# A nanobody on the strands of a GIN domain

The surface this nanobody covered was a row of β-strands and adjoining loops on a putative auto-transporter adhesin head GIN domain-containing protein from Sphingomonadales. Alanines and threonines lay there among charged residues, offering both nonpolar surface and polar partners. All structures and outcomes here came from computational prediction, and none was checked by experiment.

Target: MKRLALLLALAPAPTLAAERNYSVTDFDRIRIEGPYEVTLATGTNSRARAIGDQAALDRITIEVQAGMLKIHPNRSAWGGNPGAQSGPVKIELGTRALKGVAIVGSSRLAIDTVRGLKVDLSVSGSGRLDVAAVDVDSLVLASVGAGTIALGGTAKQLRATVQGSAALEAEGLRTDDAILAAETSGRIAFRTDRTARIAANGLGEVRIAGTADCTVTGSAADVHCGK

Starting nanobody: QWQLVESGGGLVQAGGSLRLSCTASGFTGIIFIMGWYRQTAGNEREWVAFINSNGNAAYADSVKGRFTISRDNAKNTVYLQMNSLKPEDTAVYYCATLRFRPRGSTSWGQGTPVTVSS

Numbering runs sequentially along each chain, without an antibody scheme. At the start, binder F32 in CDR1 rested on target T39, L40, A110 and I111, beside F100 from CDR3. Binder I33, F50 and L98 gathered around target A132. From the framework, W47 lay against target A133, and E46 formed a salt bridge with target R174.

## CDR3 and the aromatic contacts

In trial 1, R103E left the ranking essentially unchanged and was not kept. Neither side chain made a lasting contact with the target, which may explain why reversing the charge mattered little, although binder L98 lost its contact with target D130.

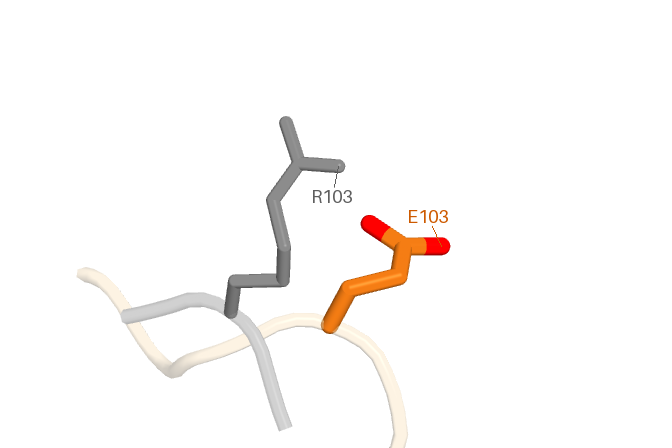
R103E, with the old side chain in gray and the new in orange; target residues, blue in close-ups, are too distant to appear here. Here and below, any dashes link polar atoms that lie close in one sampled model; the description keeps to bonds found in a majority of the models.

Trial 2, F100W, also ranked level with the start and was set aside. The phenylalanine had spread across target E37, V38, R108, L109 and A110. The tryptophan variant could not be placed reliably, so whether the larger ring used the same patch remained unclear.

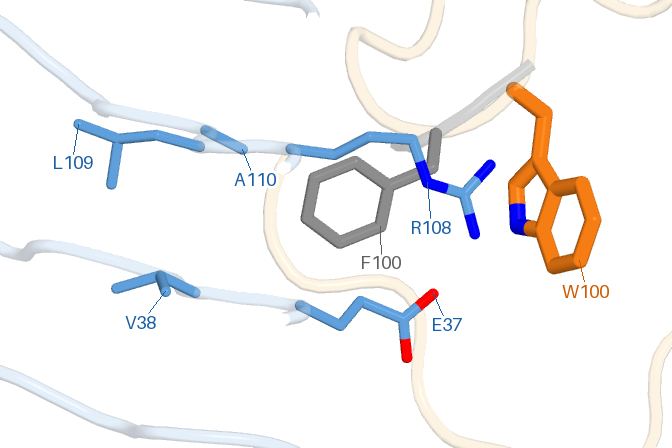
F100W, overlaid on the earlier pose beside target E37, V38, R108, L109 and A110.

With F32Q + L98R in trial 3, the modelled interface deteriorated. Binder F32 had covered the patch around target L40, and binder L98 had leaned on target D130 and A132. Losing nonpolar contact was a plausible cost, but the new pose was uncertain and neither mutation was tested alone.

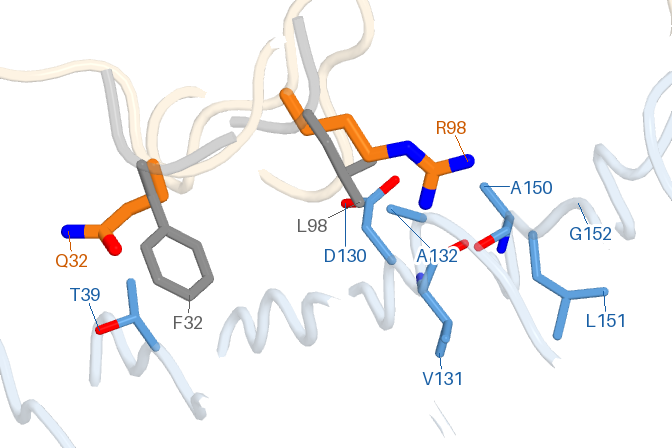
F32Q + L98R on the earlier pose, with target T39, D130 to A132 and A150 to G152.

R101Q, in trial 4, made no appreciable difference. The arginine had only grazed target R108, R128 and E169, whereas the glutamine variant made a backbone hydrogen bond with R108. That bond brought no evident advantage, and the starting design remained the current lead.

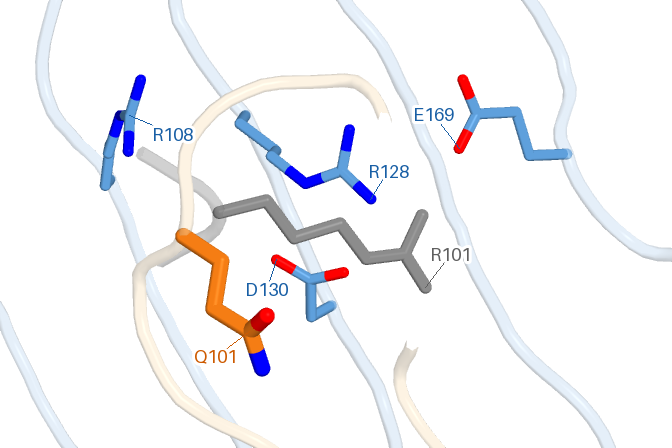
R101Q near target R108, R128, D130 and E169.

## CDR2 and the base of CDR3

In trial 5, F50Y was predicted to weaken binding. The phenylalanine had sat against target A132, and the variant had no dependable pose. Tyrosine adds only a hydroxyl, so this contact may have tolerated extra bulk or polarity poorly.

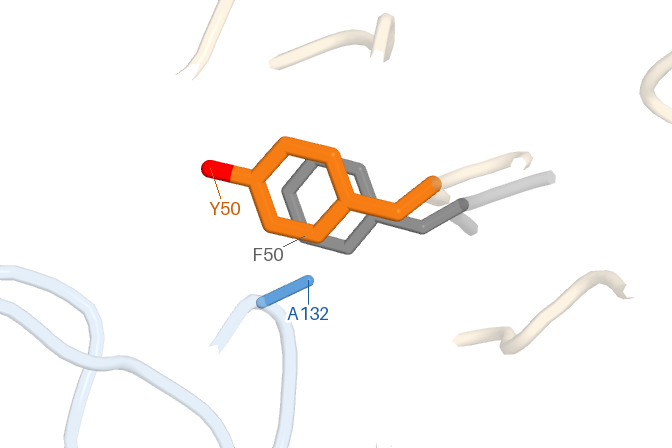
F50Y beside target A132.

Trial 6, A58S + T106R, ranked far better and became the current lead. Where alanine had only brushed target T113, serine rested against it and formed a hydrogen bond. Binder T106 had lacked a stable partner, but the longer arginine reached target L151 and hydrogen-bonded to the backbone of target V131.

The pose also shifted, adding hydrogen bonds from binder Y37 to the target A132 backbone and between the binder Y59 backbone and target R115. These gains presumably outweighed bringing binder D61 near the similarly charged target D135. The credit could not be divided between the mutations.

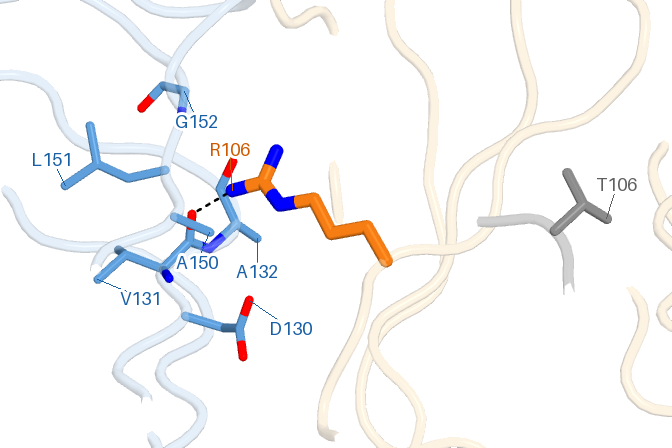
T106R, with the old binder laid onto the new pose near target D130 to A132 and A150 to G152.

F50L + R106Q, in trial 7, ranked worse than this current lead. Leucine still touched target A132 but no longer A133, and glutamine lost the arginine's hold on target V131 and L151. Binder S58 also parted from target T113, so several losses could have contributed.

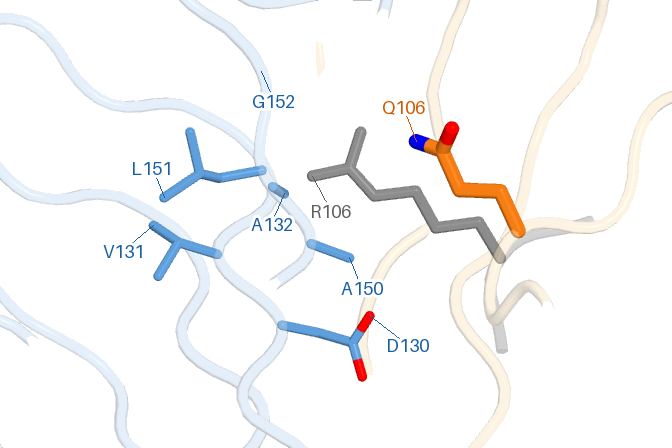
R106Q alongside target D130 to A132 and A150 to G152.

Trial 8 combined F50Y + N52P, and the modelled interface deteriorated sharply. Binder F50 had contacted target A132 and A133, while binder N52 had hydrogen-bonded to target D112. Proline cannot donate such a bond and constrains the backbone, which may have compounded the cost of tyrosine, though no reliable pose showed how.

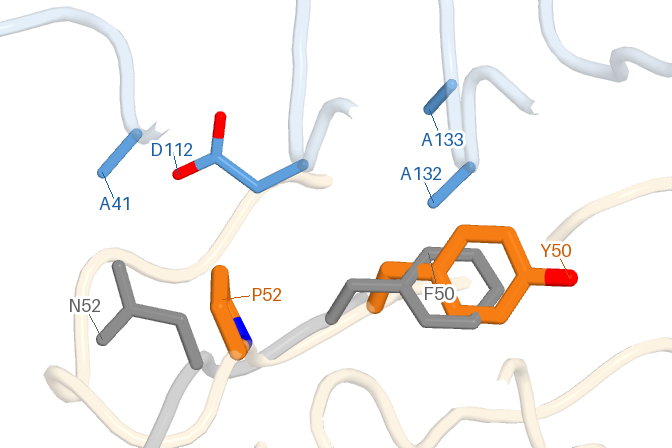
F50Y + N52P with target A41, D112, A132 and A133.

In trial 9, S58Y + P102D was predicted to diminish binding. Tyrosine lay against target D112 and T113, but its hydrogen bond went to D112 instead of T113. Binder position 102 lost a backbone hydrogen bond to target R108. The pose moved, perhaps to accommodate the ring, and the hydrogen bonds made by binder Y37 and Y59 disappeared.

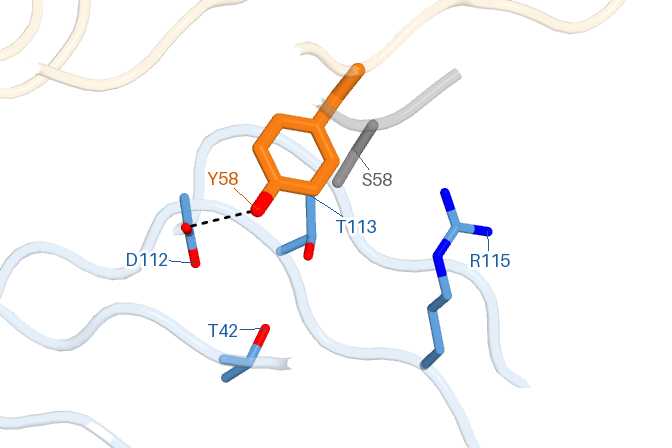
S58Y among target T42, D112, T113 and R115.

N56V alone ranked far worse in trial 10. The asparagine had only skimmed target T44, and the variant's placement was uncertain, so the contacts did not explain the drop. One possibility was that a β-branched valine disturbed the CDR2 turn.

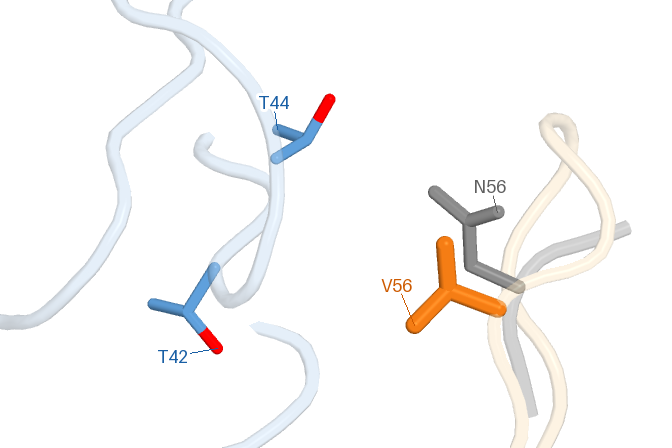
N56V near target T42 and T44.

## CDR3 and its neighbours around target D130

In trial 11, R99S improved the modelled interface and was carried forward. Neither residue held a consistent target contact, so the effect was probably indirect, through the shape of CDR3. Binder L98 exchanged target A132 for A110, binder F100 gained target L109, and binder S105 formed a hydrogen bond to target D130.

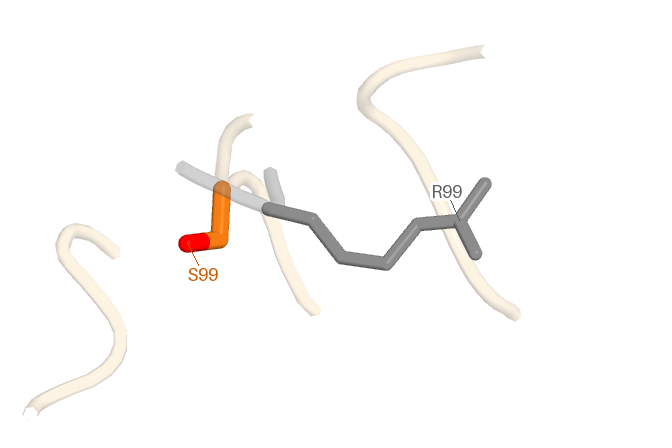
R99S, with no target residue near enough to draw.

Trial 12, I33K + L98H, was predicted to weaken binding greatly. The isoleucine had rested on target D112, and the leucine on target A110 and D130. Although lysine and histidine can pair with aspartates, no trustworthy pose emerged. As in trial 3, the result suggested that at least one of the replaced residues was valuable for its nonpolar shape.

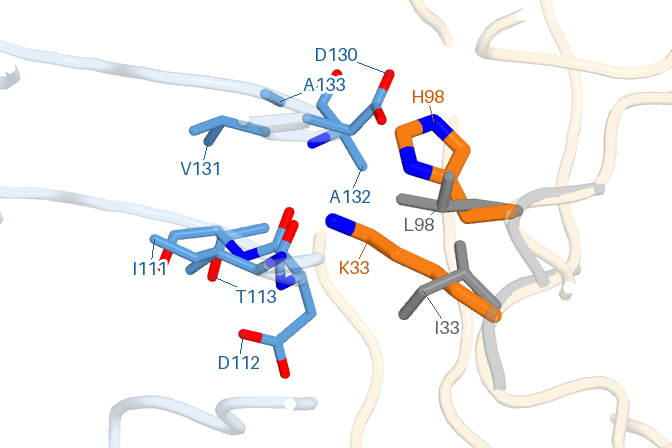
I33K + L98H on the earlier pose, with target I111 to T113 and D130 to A133.

P102G + S105T, in trial 13, was predicted to boost binding and gave the new current lead. Glycine gave up the proline's glancing contact with target R108, and binder R101 lost its backbone hydrogen bond to that residue. Threonine settled against target D130, replacing the serine's hydrogen bonds to target R128 and D130, while binder L98 regained target A132. A more flexible loop and an extra methyl may have improved the fit despite the lost bonds.

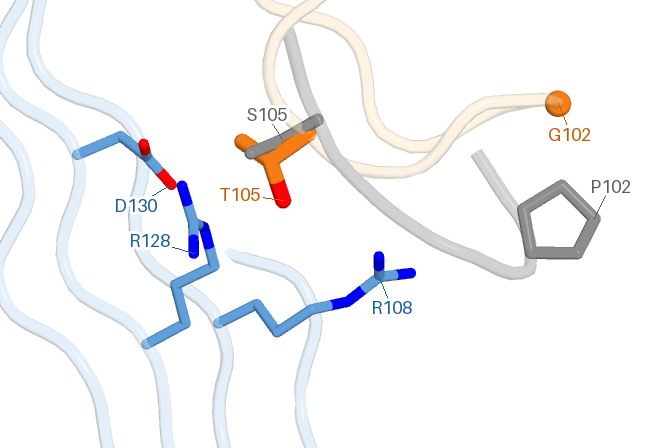
P102G + S105T beside target R108, R128 and D130.

With R101F + R106T in trial 14, the modelled interface deteriorated severely. Phenylalanine removed a positive charge near target K90 but made only marginal contacts. Threonine kept none of binder R106's interactions, which by then comprised close contact and a salt bridge with target D130, plus the hydrogen bond to the target V131 backbone. The pose shifted, separating binder Y37 and L98 from target A132 and binder F100 from target V38. Losing R106 was a likely cause, though not an isolated one.

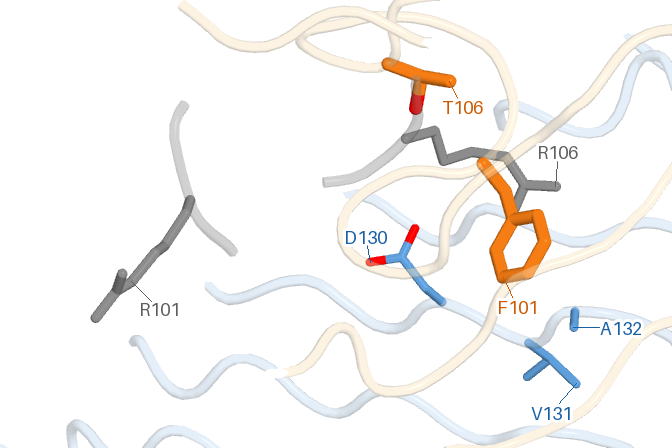
R101F + R106T, with the old binder laid onto the new pose at target D130, V131 and A132.

Trial 15, S58A + T105S, ranked far worse. Serine at binder position 105 recovered its hydrogen bonds to target R128 and D130, but alanine at 58 lost the bond to target T113 and hardly reached it. Binder Y59 also lost its backbone bond to target R115. The restored CDR3 bonds apparently did not compensate, although either reversion could have carried a cost.

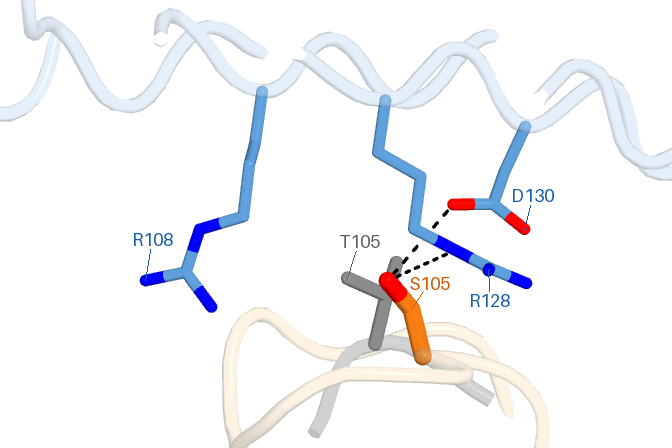
T105S with target R108, R128 and D130.

In trial 16, F50W + R106E was predicted to diminish binding substantially. The variant could not be positioned with confidence. Tryptophan may have crowded the phenylalanine's site on target A132, while glutamate would be expected to repel target D130 and could not donate the arginine's hydrogen bond to target V131.

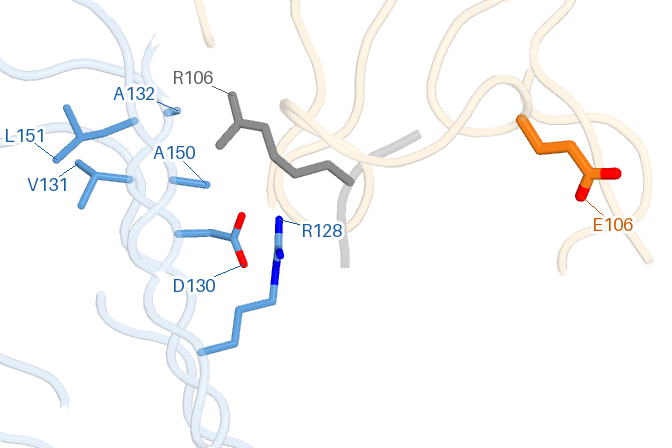
R106E on the earlier pose, near target R128, D130 to A132, A150 and L151.

## The whole interface

The best design came from trial 13 and carried A58S + R99S + P102G + S105T + T106R. It ranked far better than the start, and its interface was predicted with moderate confidence.

Final nanobody: QWQLVESGGGLVQAGGSLRLSCTASGFTGIIFIMGWYRQTAGNEREWVAFINSNGNASYADSVKGRFTISRDNAKNTVYLQMNSLKPEDTAVYYCATLSFRGRGTRSWGQGTPVTVSS

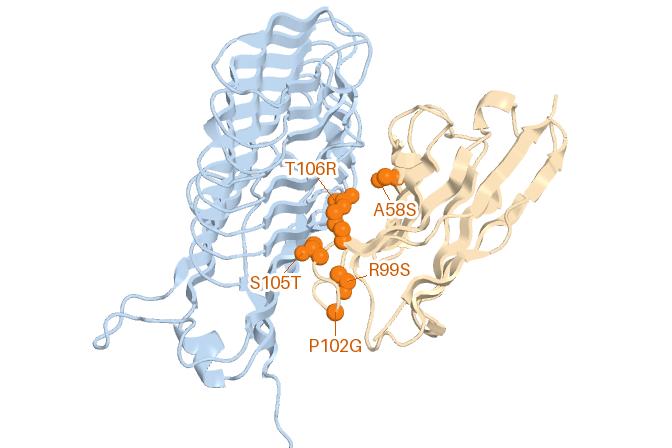
The final complex, with the target in pale blue, the binder in pale orange and the side chains that differ from the start as orange spheres.

The predictions favored a nonpolar centre: binder F32 and F100 over the strands around target T39 and A110, binder F50 and L98 against target A132, and binder I33 alongside. Around it, they favored a small hydroxyl at binder position 58 for target T113, a hydrogen-bond donor at 52 for target D112, and arginine at 106 for target D130 and the V131 backbone. Within CDR3, they preferred serine at 99 and the pairing of G102 with T105.

The clearest mutations to avoid were F50Y and N56V, each unfavorable alone. Designs also ranked worse whenever they lost S58 or R106, or put polar residues at binder positions 32, 33 and 98, although that evidence came entirely from paired mutations.